Minibinder designs against an Alteromonadaceae antitoxin protein

The target is an antitoxin Xre/MbcA/ParS-like toxin-binding domain-containing protein from Alteromonadaceae, or possibly one domain of it.

Target sequence: MTNEIDTSTALKLGINILNKWKCTNTQIATILGFCDDTFQNFYGDAKCPTLTTEQLERLSYIVNIHAALNTRFSNSENVYGFMSMENRNEFFNGRTPLSVIYEESSSIHSLRAVCRRIEGMSDR

Starting binder sequence: MKEETQQERLIRIFRKPGDIYLKMNDGENPGLSLSERLRRVLEKHFGDLLTDEDIDEIVRALL

In silico complex, binder last:
Amino acid sequence: MTNEIDTSTALKLGINILNKWKCTNTQIATILGFCDDTFQNFYGDAKCPTLTTEQLERLSYIVNIHAALNTRFSNSENVYGFMSMENRNEFFNGRTPLSVIYEESSSIHSLRAVCRRIEGMSDR
Amino acid sequence: MKEETQQERLIRIFRKPGDIYLKMNDGENPGLSLSERLRRVLEKHFGDLLTDEDIDEIVRALL
Repeated sequence: MTNEIDTSTALKLGINILNKWKCTNTQIATILGFCDDTFQNFYGDAKCPTLTTEQLERLSYIVNIHAALNTRFSNSENVYGFMSMENRNEFFNGRTPLSVIYEESSSIHSLRAVCRRIEGMSDR
Repeated sequence: MKEETQQERLIRIFRKPGDIYLKMNDGENPGLSLSERLRRVLEKHFGDLLTDEDIDEIVRALL
């Protein structure tokens, strides 16, 4: 019998990361692709519905951003604070990485682009 | 055409950090099993975000 990962476990991780970035519940819903704030009913022990392919992809970008930041920084203040710091890189152009994620109604393309940019900085 | 299942996507979310651990030479900690080393990597990334039971679940799924 194969051991499986519960969807609620992955969702819990994503929500906890976004809370550490100081996102509101409305922002969390938008970023993860939920229509409203009912995602909170699935946190922890709640029965989690089947997530869409897009929702799972969005969740993976959030986790990957966190892992890249956690690899680069040894201080949790910097790991979680980076997303709210103005960034002068040409891609961010003085905006915070979190504000870039919110643009255009939290487009999955914006989320992917931020994820790739952050993952790329760890090699330099 | 076969699409990736939800379980496969869930596993991939955690495999990227685990793959970093698996690329490390284990000569420094000869008394630790692969399972214990994987747990330590996951705890380093997610220990403040998930419970010990959550991490146990992930370790079992990745092995």

All structures and binding effects described here are computed by a model, and none has been measured.

1. R9L/F46L/L49I is predicted to weaken binding relative to the starting design. Binder Phe46 lies against target Leu13, Val63 and His66, whereas the smaller leucine reaches only Val63. Binder Ile49 picks up target Ile17 but gives up Asn16 and His66. Thinner coverage of this patch probably outweighs the new contact between binder Leu9 and target Thr53. The starting sequence remains the working design.

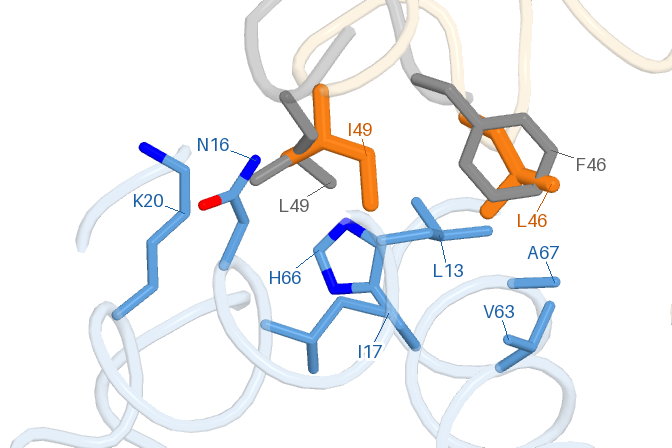
L49I and F46L near target Leu13, Val63 and His66, with old side chains gray, new ones orange and target residues blue. Here and below, any dashes link polar atoms that lie close in one sampled model; the text goes by what most predictions agree on, which may be fewer bonds.

2. L10F/I13L/T51W/E57V gives a far poorer predicted binder. On the binder's first helix, Leu10 fits among target Ile5, Thr7 and Leu56, but phenylalanine retains only Ile5. Binder Leu13 trades target Val63 for Ala10. Binder Val57 cannot make glutamate's hydrogen bonds to target Thr9 and the Asp6 backbone, and the binder's Trp51 finds no lasting partner.

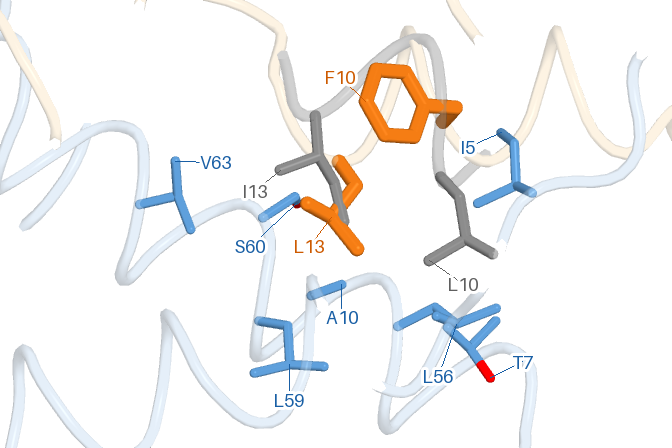
I13L and L10F with target Ile5, Thr7, Leu56 and Val63.

3. L10Y/I13A/P17I/L49M is much less likely to bind, by the model, which cannot place it reliably on the target. Binder Leu10, Ile13 and Leu49 all make hydrophobic contacts in the working design. Alanine at 13 would plausibly leave a gap over target Leu59 and Val63, but there are no trustworthy new contacts to confirm this.

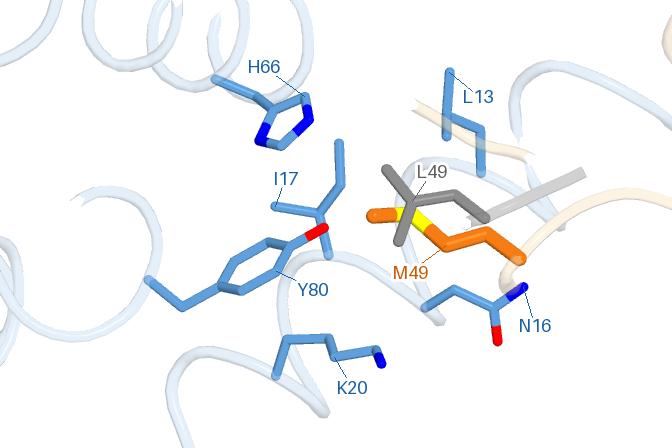
L49M with target Leu13, Asn16, Lys20 and His66.

4. R9I/I13M/M24K is predicted to bind better and becomes the working design. Binder Met13 keeps isoleucine's contacts with target Leu59, Ser60 and Val63, extends to Ala10, and hydrogen-bonds through its backbone to Asn64. A longer, flexible chain seems to suit this site, although the swap is not tested alone. Binder Ile9 stays against target Leu56, and the binder's Lys24 has no stable partner. Nearby, binder Arg12 gains a salt bridge to target Glu57.

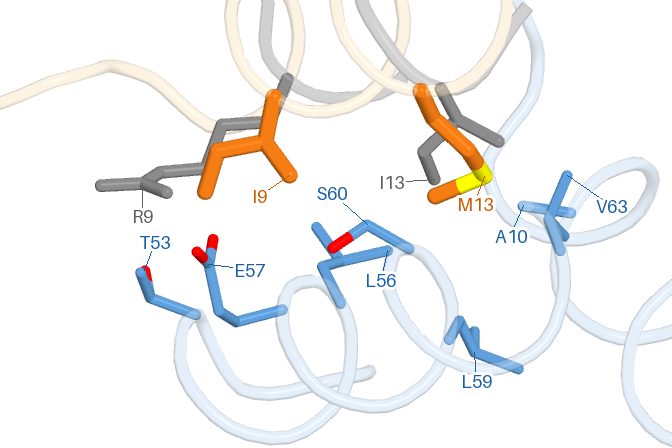
I13M and R9I with target Ala10, Leu56, Leu59 and Val63.

5. Q6P/H45Y/L49H/L50I is predicted to be damaging. Proline at binder position 6 forfeits glutamine's hydrogen bond to the target Leu51 backbone. Binder His49 hydrogen-bonds to target Tyr80 but leaves Lys20 and His66. The binder's Tyr45 moves its side-chain hydrogen bond from target Asn70 to Thr71, and its Ile50 exchanges target Lys12 for Thr9. The losses at 6 and 49 are plausible causes.

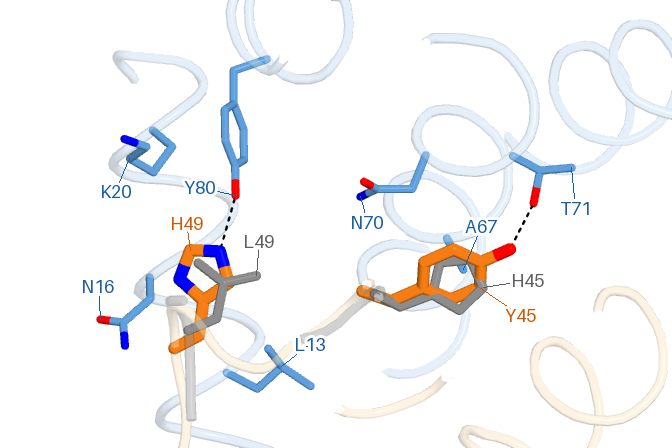
L49H and H45Y with target Asn16, Asn70, Thr71 and Tyr80.

6. With F14I/D54E/I58T/A61L, the design is predicted to bind much worse. Binder Phe14 spans target Ile5 and Leu13, while isoleucine only grazes Leu13. Binder Thr58 also lets go of target Ile5, so much of the hydrophobic cover over that residue is probably gone. The binder's Glu54 preserves the salt bridge to target Lys12, and its Leu61 reaches the same residues as alanine.

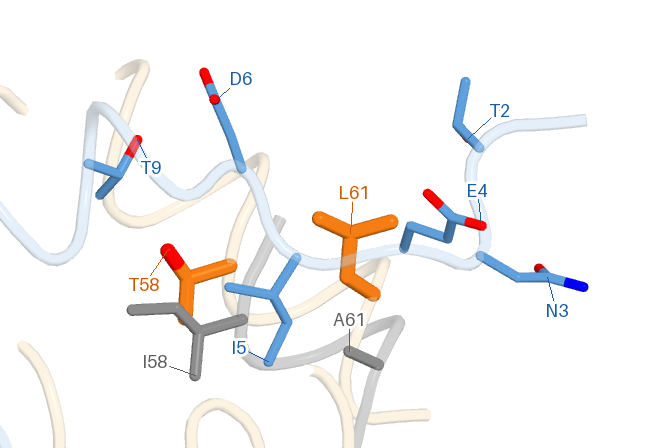
A61L and I58T beside target Glu4, Ile5 and Thr9.

7. M1S/K16R/K44N/E57Q is predicted to strengthen binding, and all four swaps enter the working design. The contacts hardly change. Binder Arg16 keeps the salt bridge to target Glu119, binder Asn44 keeps the backbone hydrogen bond to target Asn70, and the binder's Ser1 stays clear. Binder Gln57 retains glutamate's hydrogen bonds and sits more closely against target Asp6. Removing a negative charge beside that aspartate may be what helps.

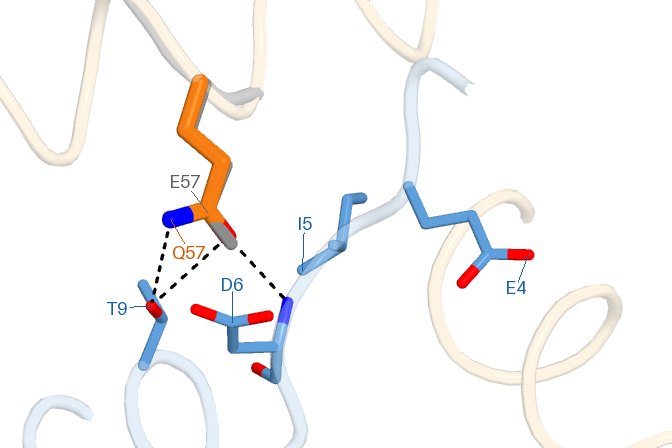
E57Q with target Glu4, Ile5, Asp6 and Thr9.

8. I20R/D48E/L50I is predicted to be tolerated, with essentially no change. Where isoleucine had no regular partner, binder Arg20 forms a salt bridge with target Asp123 and a hydrogen bond to the Glu119 backbone. Binder Glu48 keeps aspartate's hydrogen bond to target Tyr80, and binder Ile50 adds target Lys12 to its contact with Leu13. The contacts do not explain why these additions bring no gain, and the working design stands.

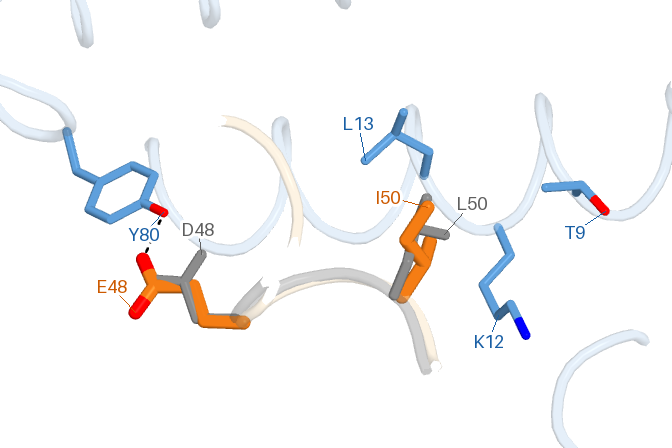
L50I and D48E with target Lys12, Leu13 and Tyr80.

9. I20R/H45Y/L63V is a better predicted binder and becomes the working design. Binder Arg20 again reaches target Asp123 and Glu119, now also hydrogen-bonding to Ser122, whose backbone engages binder Lys24. Binder Tyr45 lies across target Ala67 and Asn70 and reaches Thr71 with a hydrogen bond that histidine did not make. The binder's Val63 is off the interface. Arg20 and Tyr45 have each appeared before without a predicted gain, so their value seems to depend on the accompanying swaps.

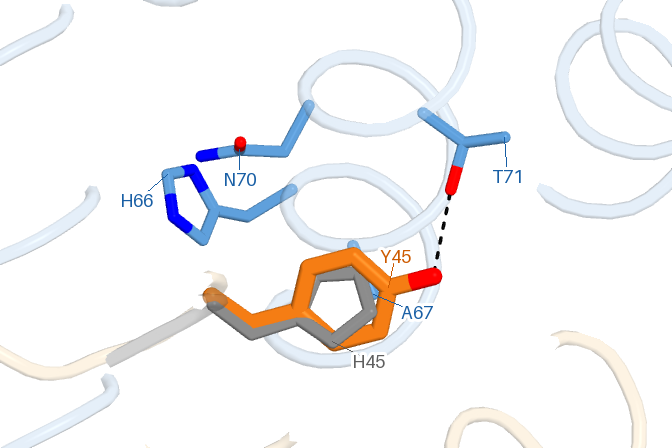
H45Y with target His66, Ala67, Asn70 and Thr71.

10. P17F/F46K/D48E/L49E is predicted to weaken binding sharply. Binder Lys46 abandons target Leu13, Val63 and His66, and binder Glu49 loses target Leu13, Ile17, Lys20 and His66. Charged side chains are probably a poor match for this largely hydrophobic patch. Binder Glu48, tolerated earlier, here loses target Tyr80. The binder's Phe17 adds contact with target Val63, evidently too little to compensate.

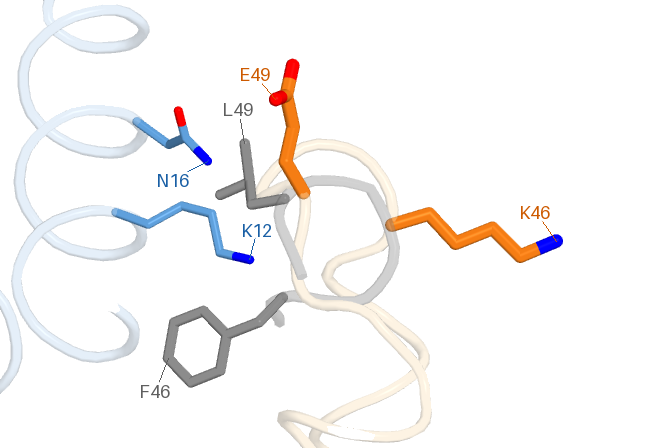
L49E and F46K near target Lys12 and Asn16, with the old binder laid onto the new pose.

11. The model rates R12K/M13F/P17V far less likely to bind. Binder Phe13 keeps target Ser60 and Val63 but loses Ala10, Leu59 and the hydrogen bond to Asn64, suggesting that a rigid ring cannot follow methionine's path. Binder Lys12, though still positive, does not hold the salt bridge to target Glu57. The binder's Val17 only brushes target Ala67, on which proline rested.

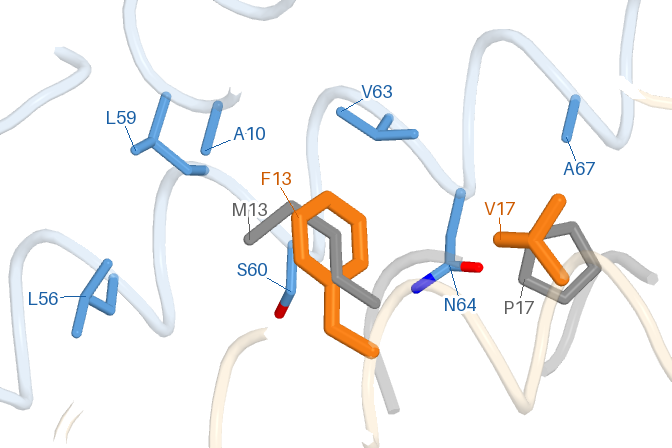
M13F and P17V with target Ala10, Leu59, Val63 and Ala67.

12. L10Q/F14T/D48L/D54Y is predicted to be severely damaging, and no reliable complex emerges. Polar side chains replace binder Leu10 and Phe14, which both cover target Ile5. Meanwhile the binder loses the aspartates that bond to target Tyr80 and Lys12. Any of these changes could be responsible.

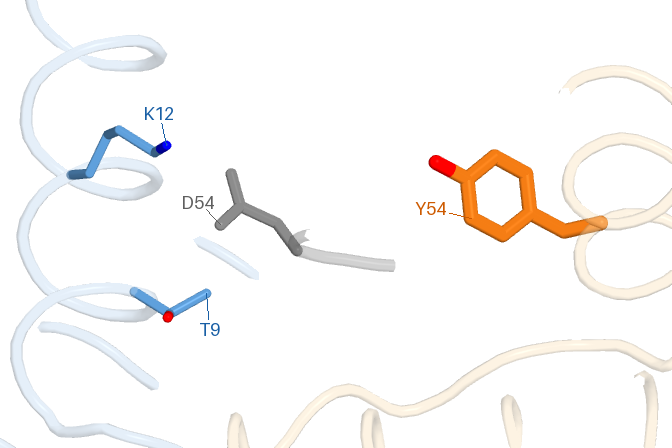
D54Y near target Thr9 and Lys12, with the variant laid onto the earlier design's pose.

13. P17K/K24D/L50N is a much poorer predicted binder. Binder Asp24 loses lysine's hydrogen bond to the target Ser122 backbone and brings negative charge toward an acidic stretch, where binder Arg20 also loses its bond to the Glu119 backbone. The binder's Lys17 and Asn50 still touch target Ala67 and Leu13, respectively, but polar groups probably suit those nonpolar partners less well.

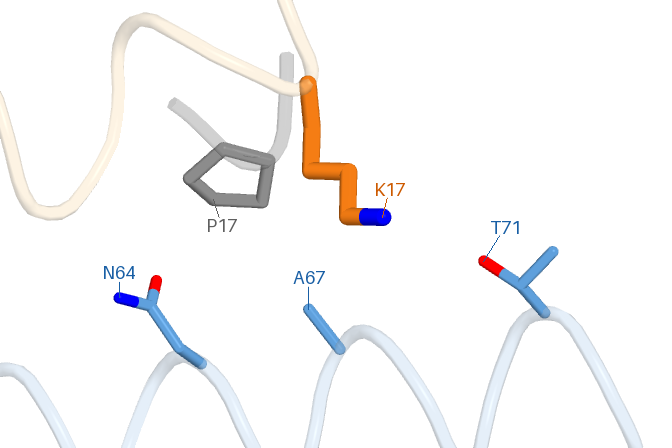
P17K with target Asn64, Ala67 and Thr71.

14. Q7L/R12E/K24Y is predicted to bind far worse. Binder Leu7 cannot replace glutamine's hydrogen bond to the target Ile5 backbone, and binder Glu12 reverses the charge that paired with target Glu57. The binder's Tyr24 merely skims target Ser122 and Asp123. Binder Gln6 also loses its bond to target Leu51, so polar anchors disappear along the length of the first helix.

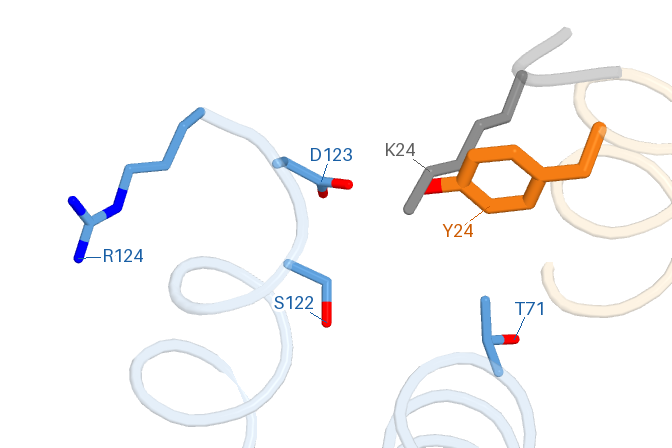
K24Y with target Thr71, Ser122, Asp123 and Arg124.

15. For R12H/R20Y/Y45L/I58Y, the model predicts greatly weakened binding. Binder His12 drops the salt bridge to target Glu57, and binder Tyr20 leaves target Glu119, Ser122 and Asp123 for Thr71. The binder's Leu45 still covers target Ala67 and Asn70 but cannot hydrogen-bond to Thr71. Binder Tyr58 gains target Thr9 and a bond to the Ala10 backbone, which apparently cannot offset the lost polar contacts.

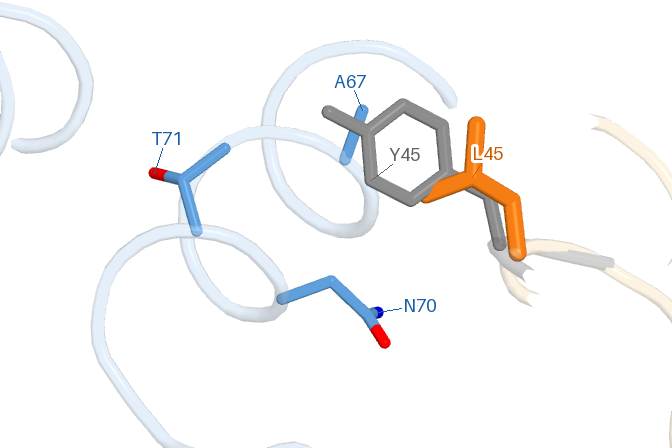
Y45L with target Ala67, Asn70 and Thr71.

16. Q6Y/I9K/R12N is less likely to bind, by the model. Binder Tyr6 keeps the hydrogen bond to the target Leu51 backbone and adds one to Thr7. However, binder Lys9 loses the contact that isoleucine now makes with target Thr53, and binder Asn12 does not engage target Glu57. These losses probably dominate, leaving the worth of Tyr6 unresolved.

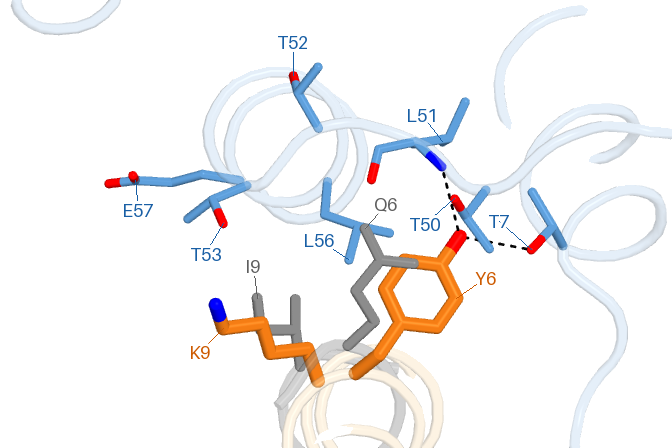
Q6Y and I9K with target Thr7, Leu51, Thr53 and Leu56.

17. I9R/P17A/K24Q is predicted to be damaging. Binder Arg9 touches target Leu56 but not Thr53, and the salt bridge from binder Arg12 to target Glu57 disappears. That bridge was also absent from the starting design, which had Arg9. The binder's Ala17 makes only slight contact with target Ala67, and its Gln24 does not hold target Ser122.

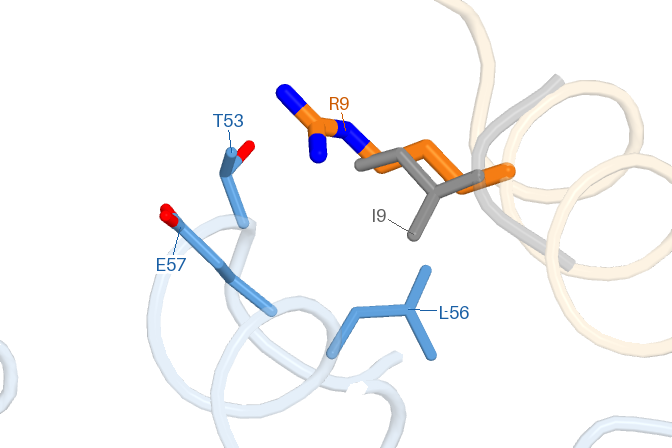
I9R with target Thr53, Leu56 and Glu57.

18. R20V/K24I/F46L is predicted to bind much worse, and the binder shifts on the target. Binder Val20 and Ile24 cannot make the polar contacts around target Ser122, and Val20 ends up against target Ser60, Val63 and Asn64. Binder Leu46 keeps only target Leu13. As in design 1, leucine covers less than phenylalanine, which may contribute to the slippage.

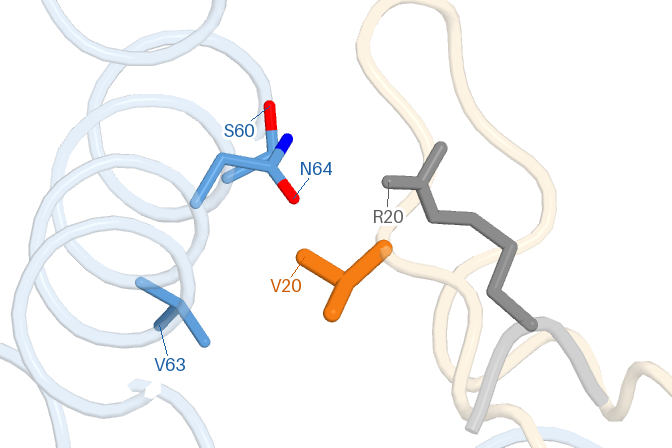
R20V near target Ser60, Val63 and Asn64, with the old binder laid onto the new pose.

The best design overall is design 9, which carries M1S/R9I/I13M/K16R/I20R/M24K/K44N/H45Y/E57Q/L63V. It is predicted to bind far better than the starting design, with a confidently modelled interface.

Final binder sequence: SKEETQQEILIRMFRRPGDRYLKKNDGENPGLSLSERLRRVLENYFGDLLTDEDIDQIVRALV

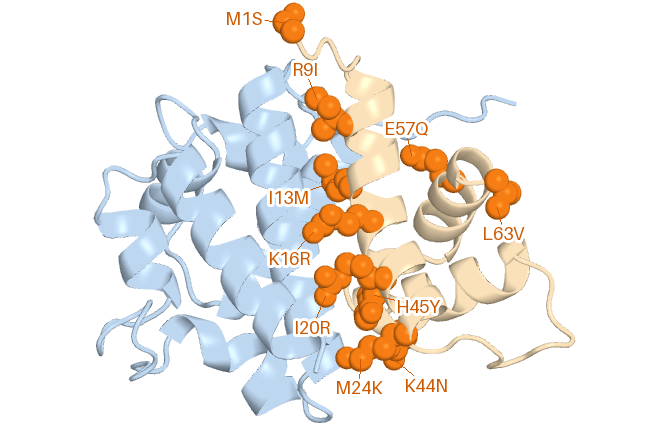
The whole final complex, with the target pale blue, the binder pale orange and side chains that differ from the start as orange spheres.

Because the swaps came in groups, the preference at any single position is an inference. The predictions favor a hydrophobic center with closely fitted side chains. Binder Leu10, Phe14 and Ile58 cover target Ile5, and binder Ile9 sits against target Thr53 and Leu56. A flexible methionine at binder position 13 stretches from target Ala10 to Val63, with binder Pro17 on target Ala67. An aromatic ring at 46 and leucine at 49 cover the patch around target Leu13 and His66.

Around that center, the predictions favor positive side chains facing the target's acids: binder Arg12 toward target Glu57, and binder Arg16, Arg20 and Lys24 toward the stretch from target Glu119 to Asp123. They also favor hydrogen-bonding groups at binder positions 6 and 7 for the target backbone, a neutral glutamine at 57 beside target Asp6, and tyrosine at 45 reaching target Thr71. Acidic residues belong at binder positions 48 and 54, opposite target Tyr80 and Lys12.

By the same predictions, the changes to avoid are aromatic rings at binder positions 10 and 13, smaller side chains at 14 and 46, charges in the hydrophobic center, and loss of the basic residues at 12, 20 and 24.